The target was a response regulator from Gilvimarinus, or possibly one domain of it.

Target sequence: MMSKETILLVEDNADDAELALLSLKHISGDYHIQLVTDGEQALEYLYAQGRYASRPIEQKPALVLLDINLPHGNGLSVLQRMRASAEHHQTPVLILTTSDELTDLVQTRQLGANSYLQKTVDFRHFTSRLHQELNHWLARAS

Starting minibinder sequence: MSRRGDRLLTREQWDNLDEEFPELESWLEERFGPGYREKLTRREVYQELKAFLREMRERRARR

In silico complex, binder last:
């Protein structure tokens, strides 16, 4: 059995996090999912600092699901910090958003996001999209 | 502003949602009465699904 890849889920809303976790559970990959609820915790986990200073190296995130609409407005700064660092310069980032506005999508791509997933009531469609994105980005990144 | 959120779900989308969340149909009918499928927009259903999940989570935690 191969070791689990770690997906970092950054989401402050507990209900949205539950839907994302349920979606991940339906996907046939065997992943370790780490949930954090703001940008500071995300950076601590990504770089094994603070609360997560003892994070095992094998749980270093292979992909990040990032809701940029976090409290205190620090979601995009997580992406910017990752792209400025050697350690996570190429780590896949999928943006979670309720928006389908073209302007928002262009901004996230310009900042280095790999793709986005619209949070929607169509849970089956969201899960299918997440599965496709995980297959694409984790196959290339690993 | 998402314009898809102002639309209704299709029959197939409702059926898939009810299959995934078996108690949701009863929960919505109790809250909105029969015919809720024609009344609730996609945005409204998304919010109600979250409220449903929160309630189920809270009920489990109280036990």
């Amino acid at each position: 059995m191969m070791s689990k890849e770690t997906i970092l889920l950054v989401e402050d809303n507990a209900d949205d996090a539950e839907l994302a976790l349920l979606s991940l559970k339906h996907i046939s990959g065997d992943y370790h999912i780490q949930l954090v609820t703001d940008g500071e915790q995300a950076l601590e986990y990504l770089y094994a600092q603070g609360r997560y200073a003892s994070r095992p190296i094998e749980q270093k995130p292979a992909l990040v699901l990032l809701d940029i609409n976090l409290p205190h407005g620090n979601g995009l700064s997580v992406l910017q910090r990752m792209r400025a660092s050697a350690e996570h310069h190429q780590t896949p980032v999928l943006i979670l958003t309720t928006s389908d506005e073209l302007t928002d999508l262009v901004q996230t791509r310009q900042l280095g996001a790999n793709s986005y997933l619209q949070k929607t009531v169509d849970f089956r469609h969201f899960t299918s999209r997440l599965h496709q994105e995980l297959n694409h980005w984790l196959a290339r990144a690993s | 502003m998402s314009r898809r959120g102002d639309r209704l779900l299709t029959r197939e989308q409702w059926d898939n949602l009810d299959e995934e969340f078996p108690e949701l149909e009863s929960w919505l009918e109790e809250r909105f009465g029969p015919g809720y499928r024609e009344k609730l927009t996609r945005r409204e259903v998304y919010q109600e699904l979250k409220a449903f999940l929160r309630e189920m989570r809270e009920r489990r935690a109280r036990r």

Every structure and every change in binding that I describe was computed, and none was measured in the lab.

We begin with a mutant carrying the binder swaps M1Y, R42W and Y46F, which was predicted to be a worse binder than the starting design. Y46, on the binder's third helix, had hydrogen-bonded to target D16. Phenylalanine kept the packing around target L19, T120 and V121 but had no hydroxyl for that bond. W42 traded a hydrogen bond to target T120 for packing on V121, Y1 made no steady contact, and binder L49 came off target L19. The lost polar contacts may have cost more than the aromatic packing returned.

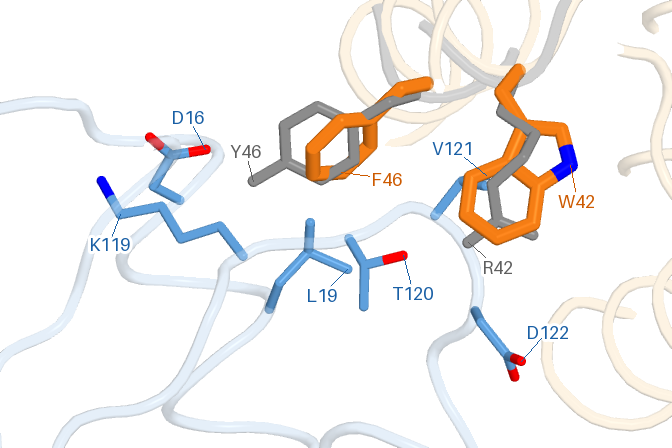
Y46F and R42W near target D16, T120 and V121, with old side chains in gray, new ones in orange and target residues in blue. These views use one predicted model apiece and draw its polar contacts as dashes; the text follows the consensus of the predictions, so the two can differ.

The starting design stayed on as the working design. The predicted effect of L9D, E19F and R57I on its binding was severely detrimental, and no reliable pose emerged. Loop residue L9 had rested on target V121, a greasy partner ill suited to aspartate. E19, on the first helix, had formed a salt bridge with target R124, and R57, on the third, with target D15 and E18. Neither hydrophobic replacement could pair with a charge.

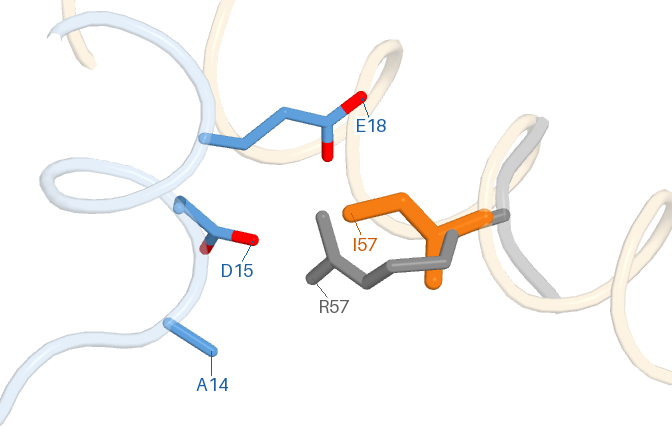
R57I laid onto the earlier design's pose, beside target A14, D15 and E18.

E20K with R57Q yielded a binder expected to grip the target far less firmly, again without a dependable placement. Binder E20 had hydrogen-bonded to target H26 and lain against F123, and lysine reversed its charge. Glutamine at 57 was still polar, but lacked the positive charge that suited target D15 and E18.

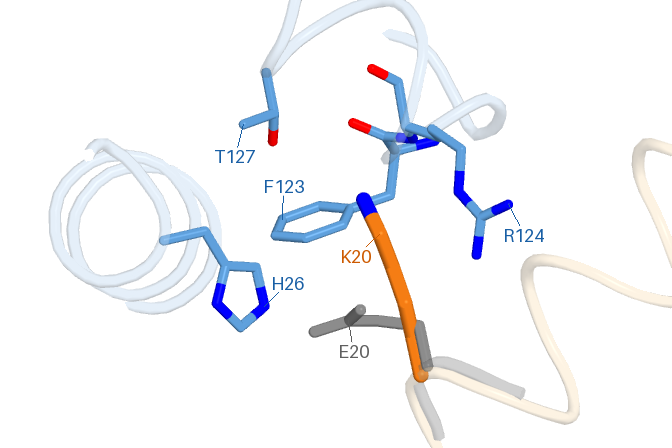
E20K laid onto the earlier design's pose, near target H26, F123 and R124.

The mutant with R4H, N16T and F21Y was modelled as a much weaker binder, and its position on the target was uncertain. R4 had paired with target D100, and N16 had hydrogen-bonded to target R124, so shorter reach might have hurt at either site. F21, in the loop after the first helix, had packed against target L22 and F123, where an added hydroxyl may have been unwelcome.

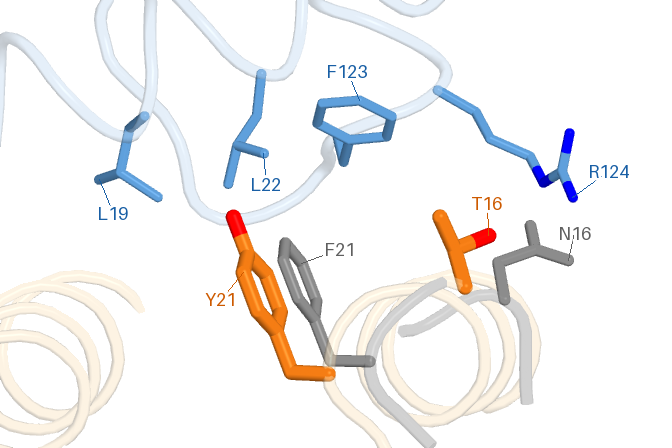
F21Y and N16T with target L19, L22, F123 and R124.

Next came R4P, Q13M and Y46R, and predicted binding improved. Where tyrosine had offered target D16 a hydrogen bond, R46 made a salt bridge, and it lay along target K119, T120 and V121. Arginine suits such a site because it has a long stem for packing and a charged tip for the acid. Meanwhile M13 kept the packing on target D122 without the hydrogen bond, P4 gave up the salt bridge to target D100, and binder R42 lost its bond to T120. I would infer that R46 helped, although it was not tested alone. All three swaps entered the working design.

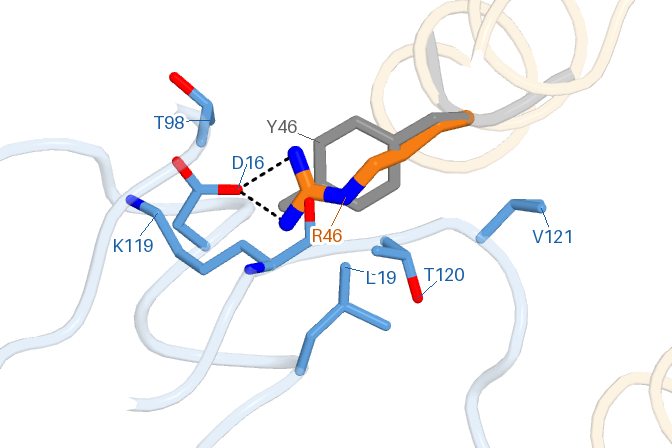
Y46R among target D16, L19, K119, T120 and V121.

With N16E, P34E and R46Y, the mutant was predicted to be a worse binder than this new working design. The restored tyrosine regained packing on target L19, but its link to D16 went back to a hydrogen bond. E16 gained a salt bridge with target R124 while bringing its negative charge close to target D122. Position 34, in a loop, had no steady contact before or after. The result fitted a preference for arginine at 46, though repulsion at 16 could also explain it.

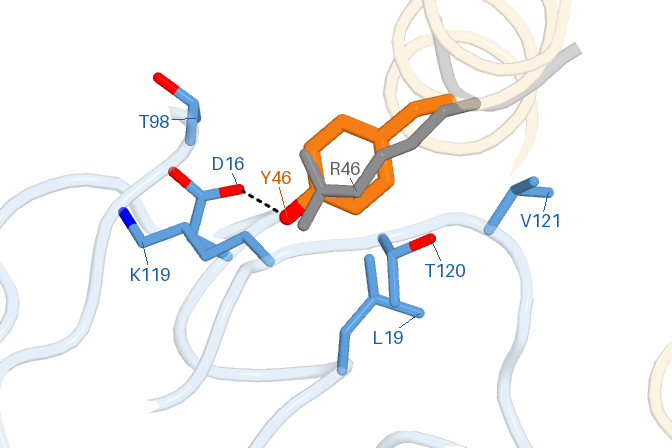
R46Y beside target D16, L19, T120 and V121.

The computed effect of R46G and R57Y was strongly unfavorable, leaving no trustworthy pose. Glycine removed the side chain that had reached target D16 and covered K119 through V121, and it also tends to loosen helices. Tyrosine could not reproduce the salt bridges from R57 to target D15 and E18.

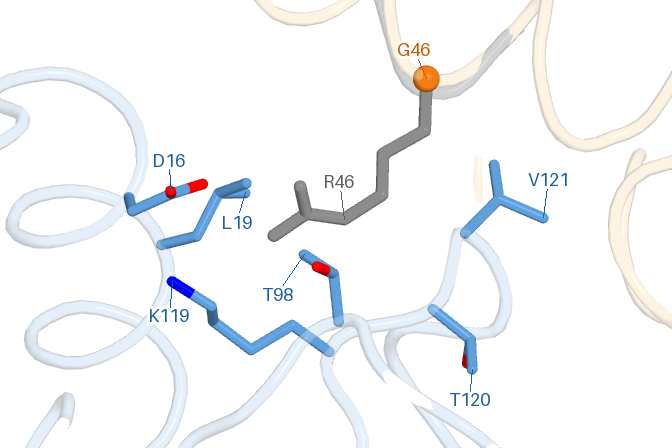
R46G laid onto the earlier design's pose, near target D16 and K119 through V121.

K50N and R57K gave a binder predicted to hold the target much less firmly, with no clear docking position. K50, on the third helix, had packed against target D15 and D16 and formed a salt bridge with D16. Asparagine was shorter and neutral. Lysine at 57 kept the charge but lacked arginine's broad, forked tip, which may have mattered for spanning target D15 and E18.

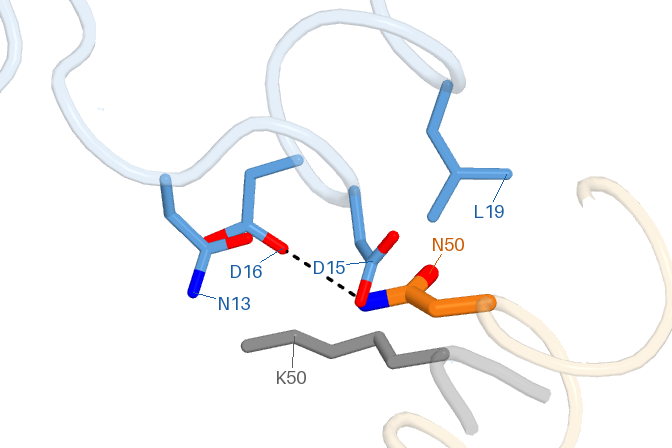
K50N with target N13, D15, D16 and L19.

As a variant of the working design, E20S, L49V and R60K made a far weaker binder in the prediction, and the pose was unresolved. Serine was probably too short to reach target H26 and F123 as E20 had, and valine offered less reach toward target L19 than L49. Binder R60 had only grazed target E18, so its conservative swap seemed the least likely cause.

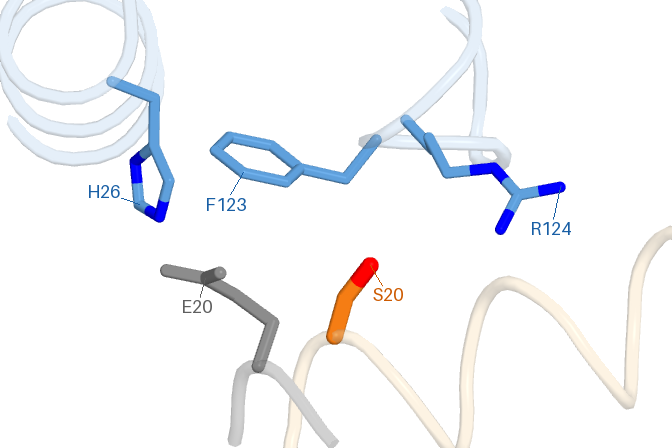
E20S near target H26, F123 and R124.

With L9F and V45N, predicted binding worsened sharply, and the binder settled in a different pose. L9 and V45 had both packed on target V121. Now F9 lay against target L102 and L105, while N45, on the third helix, had no lasting contact. A bulkier residue and a polar one together may have spoiled the fit around V121.

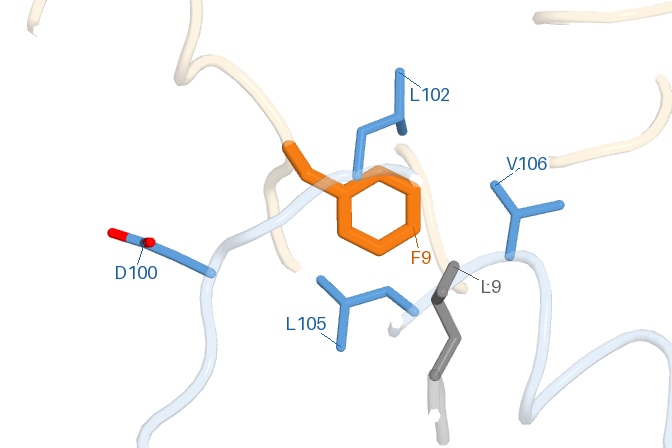
L9F near target L102 and L105, with the old binder laid onto the new pose.

The mutant combining V45F, R46I and K50H was predicted to be a far worse binder and could not be placed with confidence. R46 and K50 had both paired with target D16, and neither isoleucine nor a mostly neutral histidine could supply their charge. Phenylalanine at 45 may also have crowded target V121.

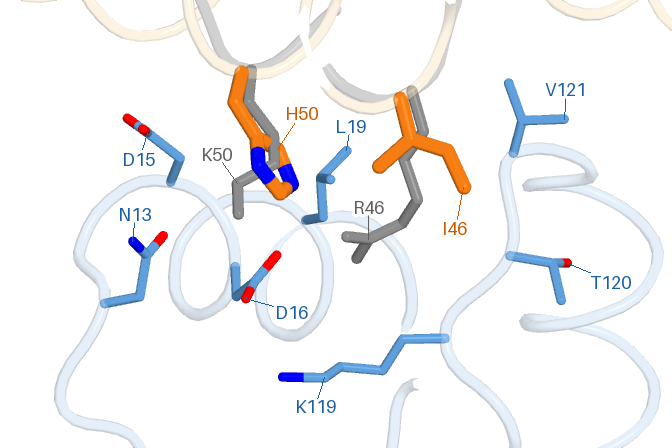
K50H and R46I laid onto the earlier design's pose, around target D15, D16 and V121.

The modelled effect of R3Y and R54Q was also very detrimental, with no convincing pose. R3, near the binder's N-terminus, had only brushed target D100, whereas R54, on the third helix, had formed a salt bridge with target D15. Losing that bridge was the more obvious suspect, though both swaps removed positive charge near target acids.

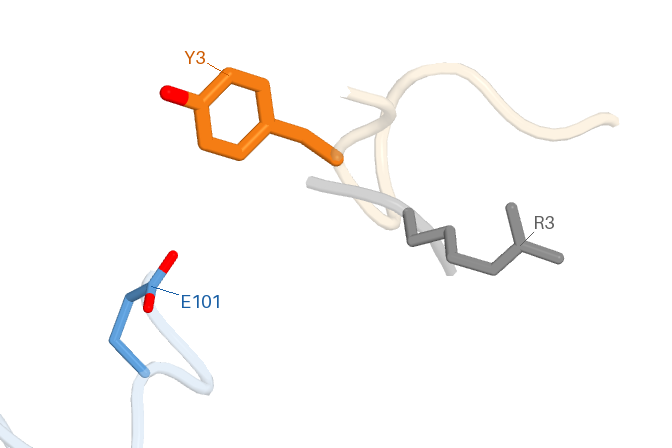
R3Y beside target E101.

L17I, L49E and K50H produced a binder expected to grip far more loosely, and its placement was unreliable. Binder L17, on the first helix, had made only slight contact with target V121. Glutamate at 49 replaced the leucine that had packed on target L19, adding an acid near an already acidic stretch, just as H50 gave up the charge facing D16.

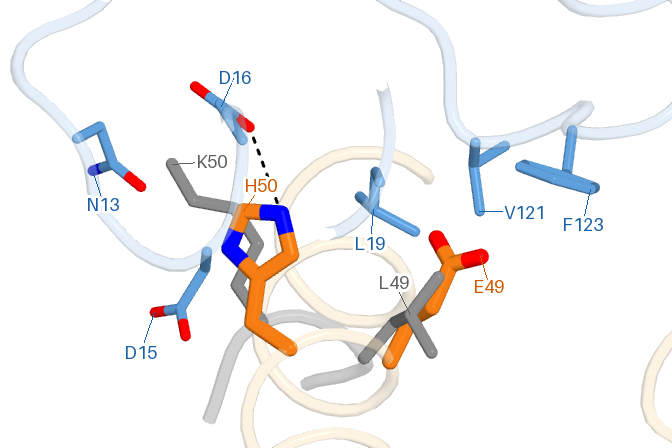
K50H and L49E near target D15, D16, L19 and V121.

The V45P and K50F mutant was computed to be a much weaker binder, again lacking a settled pose. V45 had rested on target V121, and proline there could have distorted the third helix. Phenylalanine at 50 presented a nonpolar ring where lysine had met target D15 and D16.

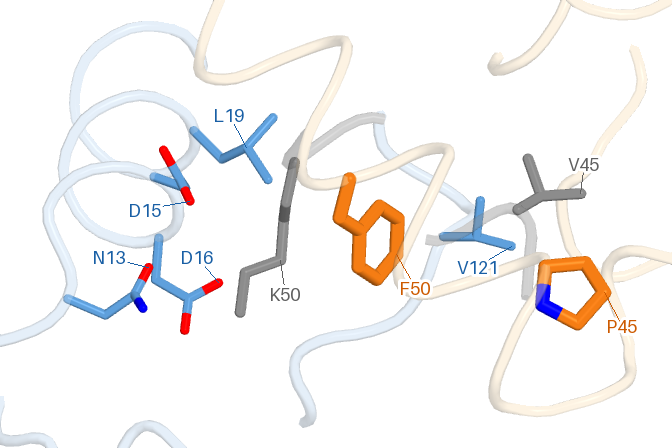
K50F and V45P laid onto the earlier design's pose, near target D15, D16 and V121.

For M13N, E20F and K50H, predicted binding worsened. N13 exchanged packing on target D122 for a hydrogen bond, while F20 packed on target H26 and F123 but lost the hydrogen bond to H26. H50 hydrogen-bonded to target D16 in place of the salt bridge, and binder R46 lost its packing on target K119 and T120. Because this mutant kept a pose, H50 alone probably did not explain the earlier collapses that included it.

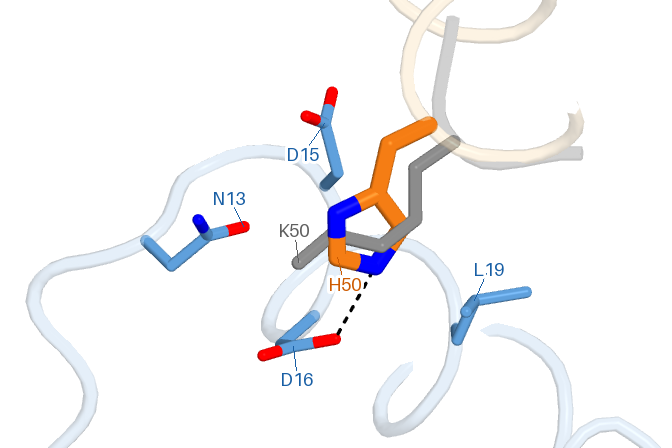
K50H with target N13, D15, D16 and L19.

With R54V and R57G, we had a far worse predicted binder and no credible pose. These arginines, about a helical turn apart, had formed salt bridges with target D15 and, in the case of R57, E18. Neither replacement could do that, and both are poorer helix formers.

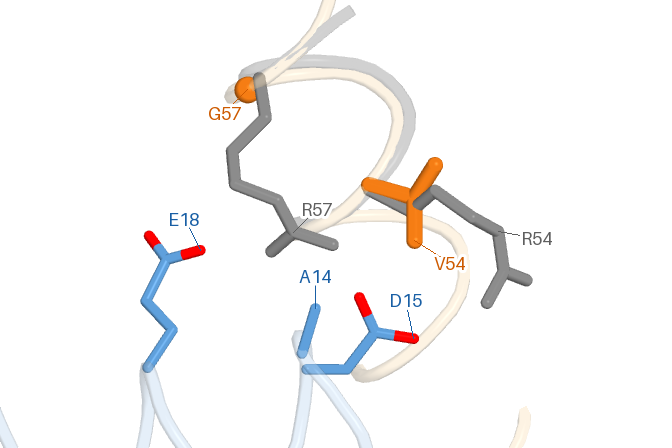
R57G and R54V laid onto the earlier design's pose, facing target A14, D15 and E18.

The predicted effect of G5S and V45A on binding was favorable. G5, in the opening loop, had made no steady contact, whereas serine lightly touched target D100 and Q118, and binder R3 gained packing on D100. A45 only skimmed target V121, where valine had packed. Serine may have steadied the loop, and alanine may have favored the helix, but these small contact changes did not clearly explain the gain. Both swaps joined the working design.

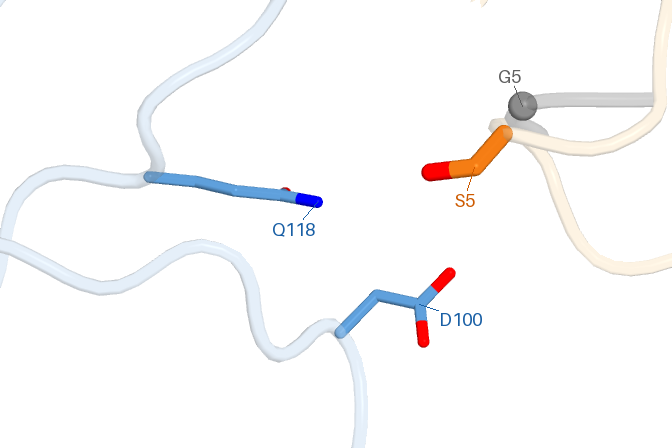
G5S beside target D100 and Q118.

F21Y and A45L yielded a binder predicted to grip much less firmly than the updated working design, with its pose in doubt. Tyrosine again added a hydroxyl where F21 had packed on target L22 and F123, and leucine put bulk back beside target V121. Both F21Y mutants had fared very badly, although each carried other swaps.

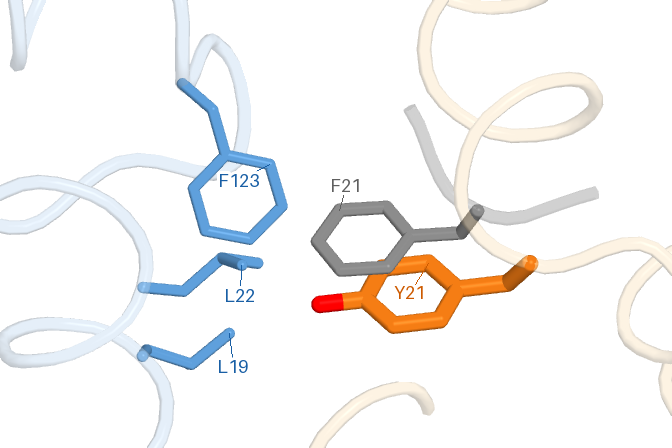
F21Y against target L19, L22 and F123.

The mutant with N16E, L28V and L53V was modelled as a weaker binder. E16 still packed on target R124, but lost the hydrogen bond and once more sat near the like charge of target D122. V53 kept leucine's contacts with target E18 and L19. Position 28, on the second helix, had no steady target contact with either side chain. Repulsion at 16 was a plausible cause, as was poorer helix stability from the valines.

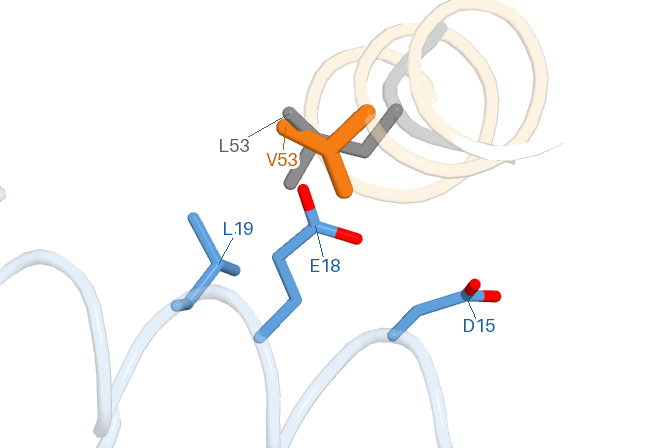
L53V near target D15, E18 and L19.

The best design overall therefore carried R4P, G5S, Q13M, V45A and Y46R. It had a confidently modelled interface and was predicted to bind better than the starting design.

Final sequence: MSRPSDRLLTREMWDNLDEEFPELESWLEERFGPGYREKLTRREARQELKAFLREMRERRARR

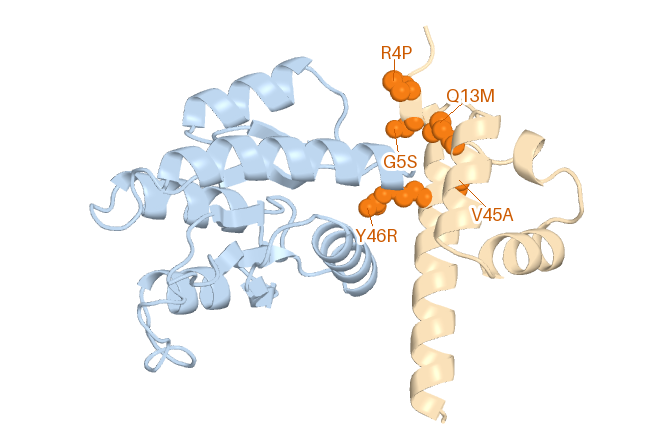
The whole final complex, with the target in pale blue, the binder in pale orange and side chains that differ from the start as orange spheres.

So what did this target want? Swaps always came in groups, so the lessons for single positions were inferences. The predictions favored long, positive side chains along the binder's third helix, facing the target's acids: R46 and K50 at D16, R54 at D15, and R57 at D15 and E18, with R60 also reaching E18. Every mutant that altered 50, 54 or 57 fared worse, including one with lysine at 57.

They also favored hydrophobic packing, with binder L49 and L53 on target L19, L9 on V121, and F21 on L22 and F123. Alanine at 45 and methionine at 13 belonged to the best design. Around these, binder N16 and E19 met target R124, E20 hydrogen-bonded to target H26, and R3 reached target D100 and E101.

What the predictions argued against was stripping positive charge from the third helix, putting acids at binder positions 9 or 49, adding a hydroxyl at 21, placing a bulky, polar or helix-breaking residue at 45, and setting glutamate at 16, close to the target's D122.